The target is a SPOR domain-containing protein from Sphingomonadales.

Target sequence: MDITKIEVPRERNEPVSPPPTLAHPARHWVQVATGKDISALAFDWRRIARKADKLLDGKGPFTTPWVEANRLLAGPYDTASAARLVVNQLKENGIDSFTFTSDAGQEIAPLD

Starting antibody Fv, numbered sequentially along each chain: VH: QVQLVQSGAEVKKPGSSVKVSCKASGYTSTNDLSHWVRQAPGQGLEWMGWILPYYDITQYNEKFKGRVTITADKSTSTAYMELSSLRSEDTAVYYCARGPFSLGYWGQGTTVTVSS VL: DIQMTQSPSSLSASVGDRVTITCKASQNIYEELAWYQQKPGKAPKSLISSGDFLQSGVPSRFSGSGSGTDFTLTISSLQPEDFATYFCQQHRNATYTFGQGTKVEIK

All structures and outcomes described here come from computation, and no affinity has been measured.

Heavy-chain Ile57Asn, in CDR-H2, is predicted to impair binding and is set aside. Isoleucine lies against target Glu68, whereas the more polar asparagine meets Lys36 instead. Heavy-chain Trp50 also loses its contact with target Val67, which suggests that Ile57 helps seat this loop.

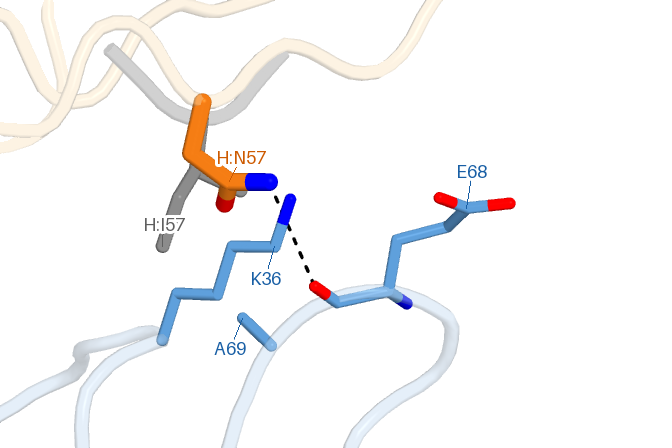
Heavy-chain Ile57Asn is shown with target Lys36, Glu68 and Ala69, with the old side chain gray, the new one orange and target residues blue. Only one of the repeated predictions is pictured each time, with dashes for its possible hydrogen bonds; the description keeps to bonds found in a majority of the models.

With light-chain Glu31Asp + Phe53Asp, in CDR-L1 and CDR-L2, predicted affinity is essentially unchanged, so the starting design stays. The shorter Asp31 gives up hydrogen bonds to target Thr99 and Thr101. Asp53 rests against target Arg84 rather than Asn88, and light-chain Ser50 gains a backbone hydrogen bond with that arginine, perhaps offsetting the losses.

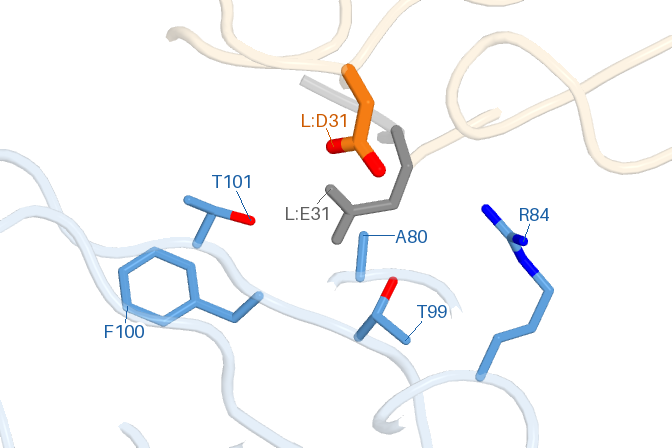
Light-chain Glu31Asp is shown with target Ala80, Arg84, Thr99 and Thr101.

Heavy-chain Thr30Arg + Asn31Ser, in CDR-H1, is expected to enhance affinity and becomes the best design so far. Thr30 has no stable partner, but the long, cationic arginine forms a salt bridge with target Asp44, despite Arg47 nearby. Ser31 retains the contact with target Ala33 and the hydrogen bond to the Thr34 backbone, and now nestles against Thr34. Light-chain Glu32 also engages target Phe100 and Thr101. The salt bridge is a plausible contributor, although neither substitution is tested alone.

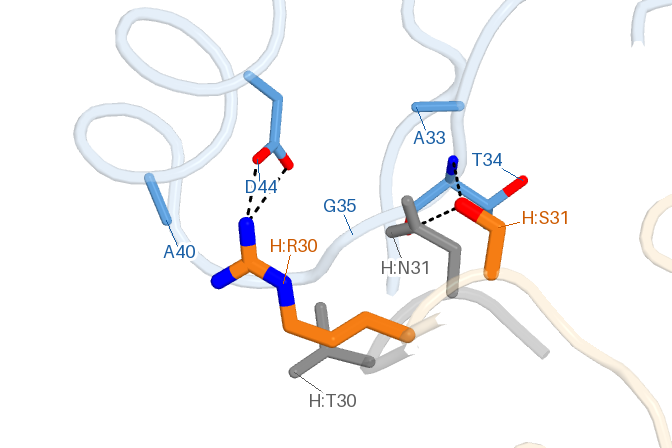
Heavy-chain Thr30Arg + Asn31Ser is shown with target Ala33, Thr34 and Asp44.

Light-chain Glu31Asp + Phe53Tyr leaves predicted binding much as it was and is not kept. Asp31 exchanges the hydrogen bonds to target Thr99 and Thr101 for a salt bridge with Arg84. Tyr53 adds a hydrogen bond to target Asn88 but loses phenylalanine's contact with Arg84. These trades appear to balance.

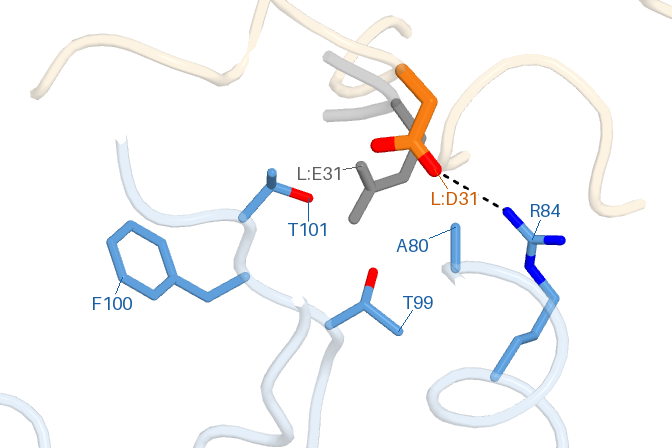
Light-chain Glu31Asp is shown with target Arg84, Thr99 and Thr101.

Predicted affinity increases with heavy-chain Leu52Met + light-chain Phe53Tyr, and both are carried forward. In CDR-H2, leucine only grazes target Thr34, while the flexible, unbranched methionine settles against it. Tyr53 covers Val87 as well as Arg84 and Asn88 on a target helix, although light-chain Glu32 loses its recently gained contacts. Closer packing may explain the gain, but it cannot be assigned to either substitution.

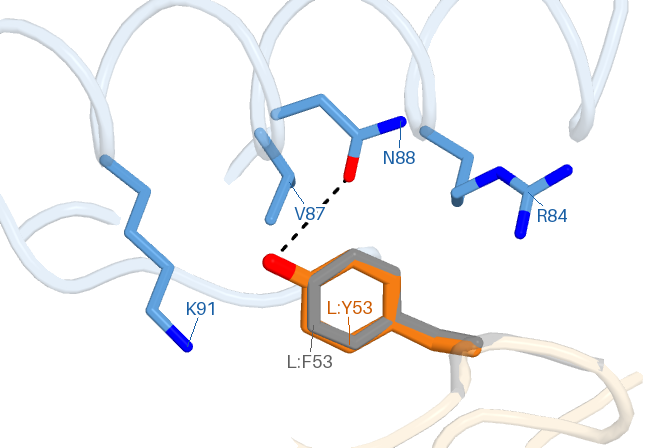
Light-chain Phe53Tyr is shown with target Arg84, Val87, Asn88 and Lys91.

The variant carrying heavy-chain Ile57Arg + light-chain Tyr30Ile is predicted to bind far more weakly and is rejected. Before the change, Ile57 touches target Glu68, and Tyr30, in CDR-L1, lies against target Thr101 and Asp103, hydrogen bonding to the latter. Afterward the complex cannot be modelled reliably, so new contacts offer no explanation.

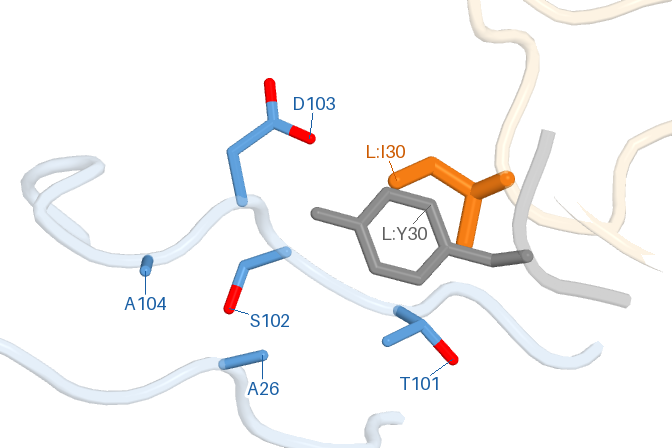
Light-chain Tyr30Ile is shown with target Thr101, Ser102 and Asp103.

On its own, light-chain Glu31Asp has no clear effect on predicted affinity, and glutamate stays. A salt bridge with target Arg84 again replaces the hydrogen bonds to Thr99 and Thr101. Either acid seems able to find a partner here, with side-chain length influencing which one.

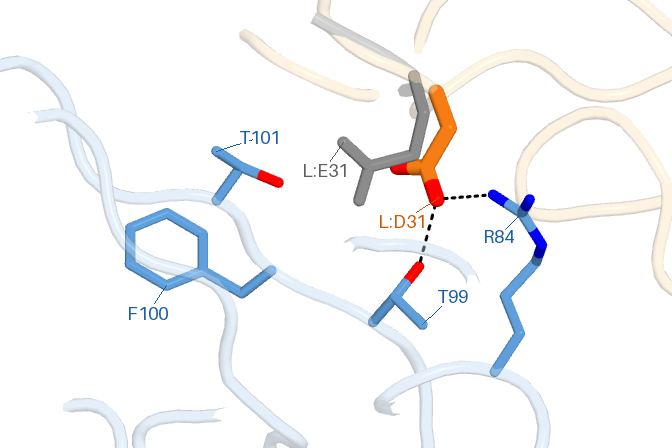
Light-chain Glu31Asp is shown with target Arg84, Thr99 and Thr101.

Heavy-chain Ser31Phe + Tyr55Lys is expected to reduce affinity sharply and is discarded. The bulky Phe31 meets target Val32 and Ala33 but loses the hydrogen bond to the Thr34 backbone. In CDR-H2, Lys55 keeps tyrosine's contact with target Gly35 but not with Lys36. The salt bridge from heavy-chain Arg30 to target Asp44 also disappears. New contacts from heavy-chain Ile57 and light-chain Glu32 apparently fail to compensate.

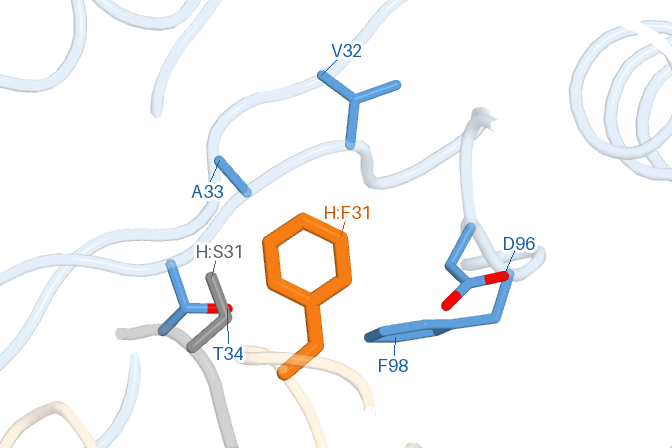
Heavy-chain Ser31Phe is shown with target Val32, Ala33 and Thr34.

Heavy-chain Pro100Ala + light-chain Asp52Gln is predicted to bind about as well as the best design so far, which remains in place. In CDR-H3, alanine sits more firmly against target Phe98 than proline does, and neighboring Phe101 gains contact with target Trp66. In CDR-L2, neutral glutamine replaces the salt bridge to target Arg84 with a hydrogen bond. That charge pair therefore seems dispensable, at least in this combination.

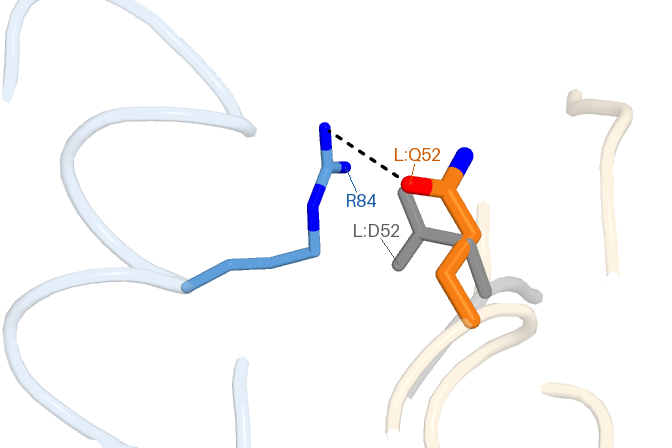
Light-chain Asp52Gln is shown with target Arg84.

Predicted affinity decreases with light-chain Ser56Tyr + Arg92Ser, so neither is retained. Position 56, in CDR-L2, goes from having no stable contact to merely brushing target Lys91. In CDR-L3, Arg92 forms a salt bridge with target Asp103 and a hydrogen bond to the Thr101 backbone, and the short, uncharged serine makes neither. This loss is the likelier cause, despite added contacts from heavy-chain Phe101 and light-chain Glu32.

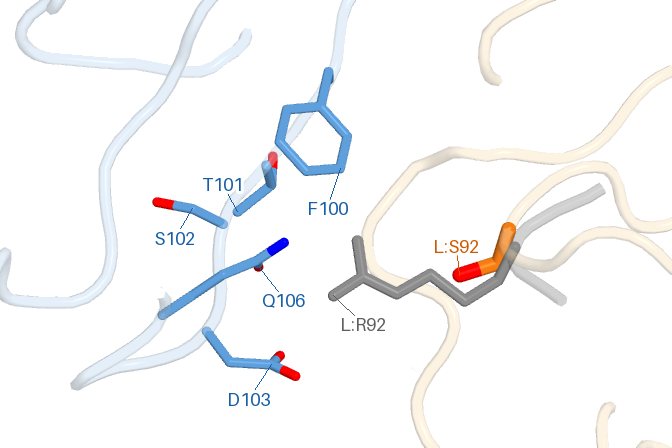
Light-chain Arg92Ser is shown with target Thr101, Asp103 and Gln106.

Heavy-chain Arg30Ile + light-chain Glu32Leu is predicted to impair binding severely and is dropped. Isoleucine cannot reproduce arginine's salt bridge with target Asp44. Leucine removes a CDR-L1 carboxylate that only skims target Phe100 and Thr101. No dependable structure emerges, leaving each substitution's part uncertain.

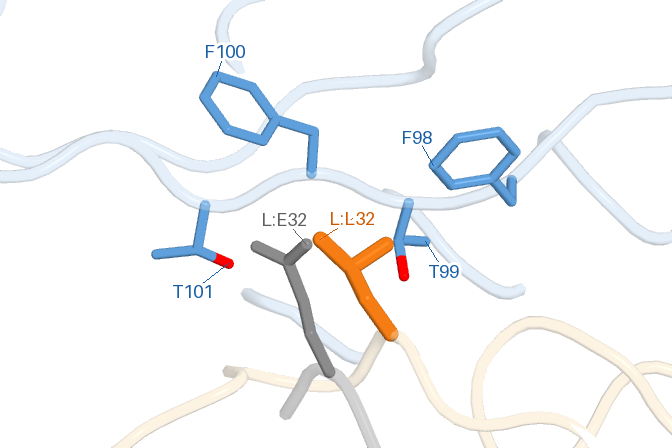
Light-chain Glu32Leu is shown with target Phe100 and Thr101.

Heavy-chain Tyr55Arg is expected to reduce affinity greatly, and tyrosine is kept. Like lysine earlier, arginine touches target Gly35 but loses Lys36. An aromatic ring can lie along the hydrocarbon part of a lysine, whereas another positive charge may be repelled. That reading fits both basic replacements, and here a single substitution accounts for the decline.

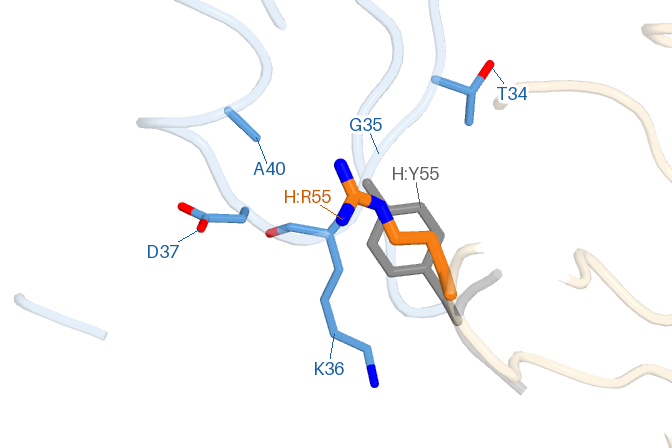
Heavy-chain Tyr55Arg is shown with target Gly35, Lys36 and Asp37.

Light-chain Tyr30Glu makes little difference to predicted binding and is not adopted. Glutamate preserves the contact with target Thr101, but loses the packing and hydrogen bond with Asp103 and brings a like charge close to it. The contacts do not explain why this is tolerated.

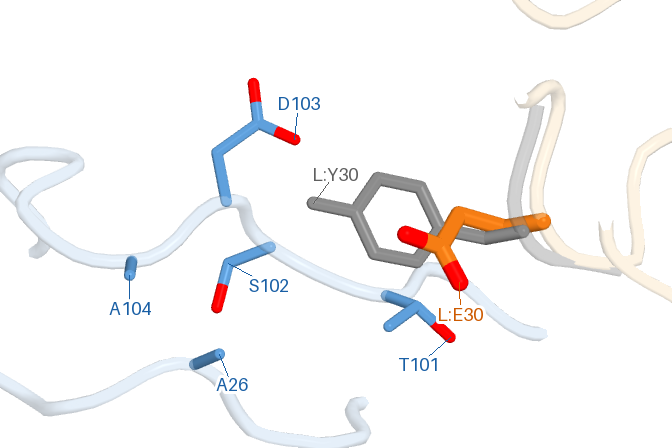
Light-chain Tyr30Glu is shown with target Thr101 and Asp103.

With heavy-chain Leu33Ile + light-chain Tyr53Phe, predicted affinity holds steady, and the best design so far stands. In CDR-H1, isoleucine lies against target Trp66 just as leucine does. Phe53 keeps target Asn88 but loses Arg84 and Val87. The tyrosine hydroxyl thus looks inessential, hinting that heavy-chain Met52 matters more to the earlier paired gain.

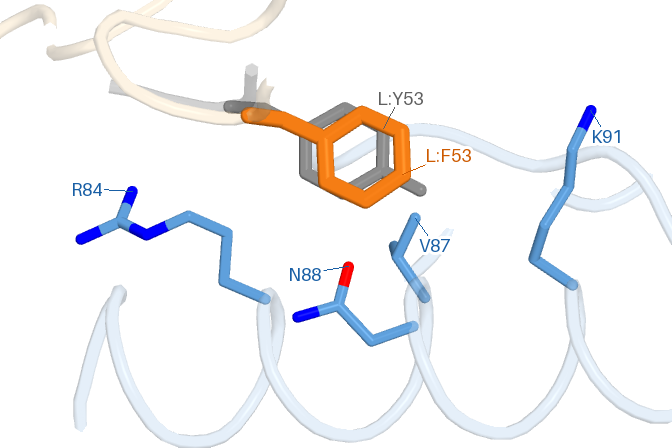
Light-chain Tyr53Phe is shown with target Arg84, Val87 and Asn88.

The light-chain Tyr30Val variant is predicted to bind more weakly, so tyrosine remains. Valine touches target Thr101 but no longer reaches Asp103. Because glutamate also loses that hydrogen bond without a clear penalty, the bond alone is an unlikely explanation. The site may prefer a longer, polar-tipped side chain to a branched hydrocarbon, which would also fit the variant containing isoleucine here.

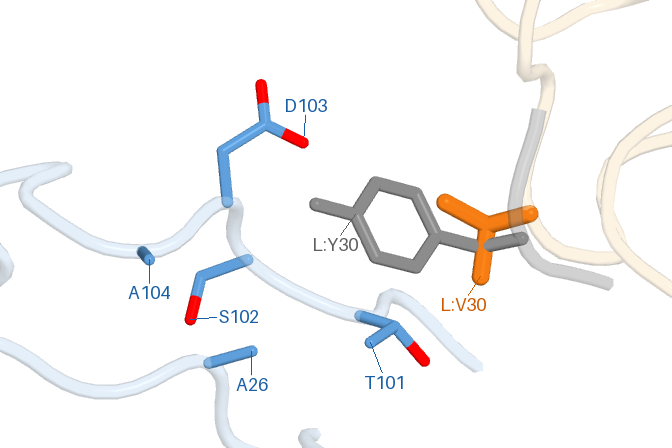
Light-chain Tyr30Val is shown with target Thr101 and Asp103.

Heavy-chain Ser102Trp, in CDR-H3, is predicted to improve binding and is carried forward. Serine makes no lasting contact, while the broad indole ring rests against target Phe98. Heavy-chain Phe101 gains contacts with target Thr34 and Trp66, and heavy-chain Ile57 with target Ala69. The larger aromatic surface probably fills unused space and helps the surrounding loops settle.

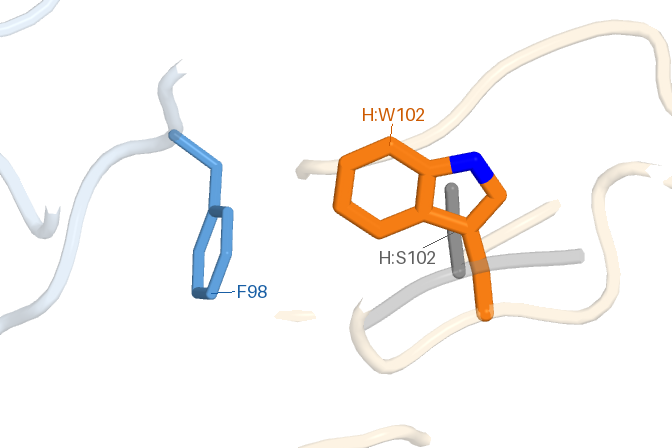
Heavy-chain Ser102Trp is shown with target Phe98.

This variant is the best overall, combining heavy-chain Thr30Arg + Asn31Ser + Leu52Met + Ser102Trp with light-chain Phe53Tyr. It is predicted to bind far more tightly than the starting design, and its interface is modelled with confidence.

Final sequence: VH: QVQLVQSGAEVKKPGSSVKVSCKASGYTSRSDLSHWVRQAPGQGLEWMGWIMPYYDITQYNEKFKGRVTITADKSTSTAYMELSSLRSEDTAVYYCARGPFWLGYWGQGTTVTVSS VL: DIQMTQSPSSLSASVGDRVTITCKASQNIYEELAWYQQKPGKAPKSLISSGDYLQSGVPSRFSGSGSGTDFTLTISSLQPEDFATYFCQQHRNATYTFGQGTKVEIK

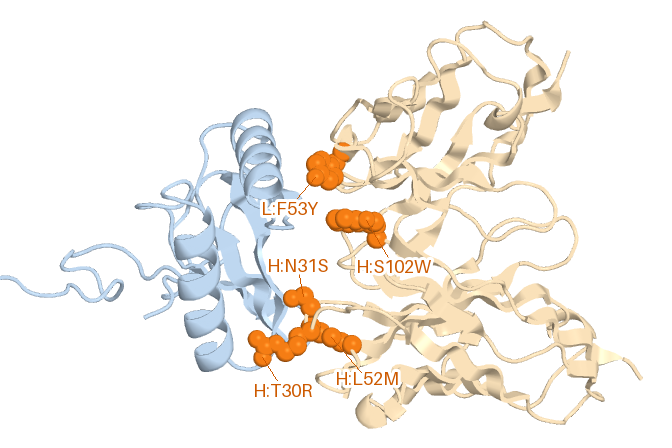
The final complex is shown with the target pale blue, the binder pale orange and the side chains that differ from the start as orange spheres.

The predictions favor an aromatic and hydrophobic core flanked by charge pairs. Target Phe98 takes heavy-chain Pro100, Phe101 and Trp102, while target Trp66 and Val67 suit heavy-chain Trp50, with leucine or isoleucine at 33 against Trp66. Along target Thr34 to Lys36, the favored heavy-chain residues are a small hydrogen-bonding side chain at 31, methionine at 52 and tyrosine at 55. Heavy-chain Ile57 covers target Glu68 and Ala69.

The favored charge pairs join heavy-chain Arg30 to target Asp44 and light-chain Arg92 to target Asp103. Elsewhere the light chain appears more accommodating, accepting tyrosine or glutamate at 30, either acid at 31, aspartate or glutamine at 52, and either tyrosine or phenylalanine at 53.

The predictions argue against a positive charge at heavy-chain 55, asparagine at heavy-chain 57 and valine at light-chain 30. On the weaker evidence of paired substitutions, they also discourage bulk at heavy-chain 31, arginine at heavy-chain 57, isoleucine at light-chain 30, leucine at light-chain 32 and the removal of either salt-bridging arginine.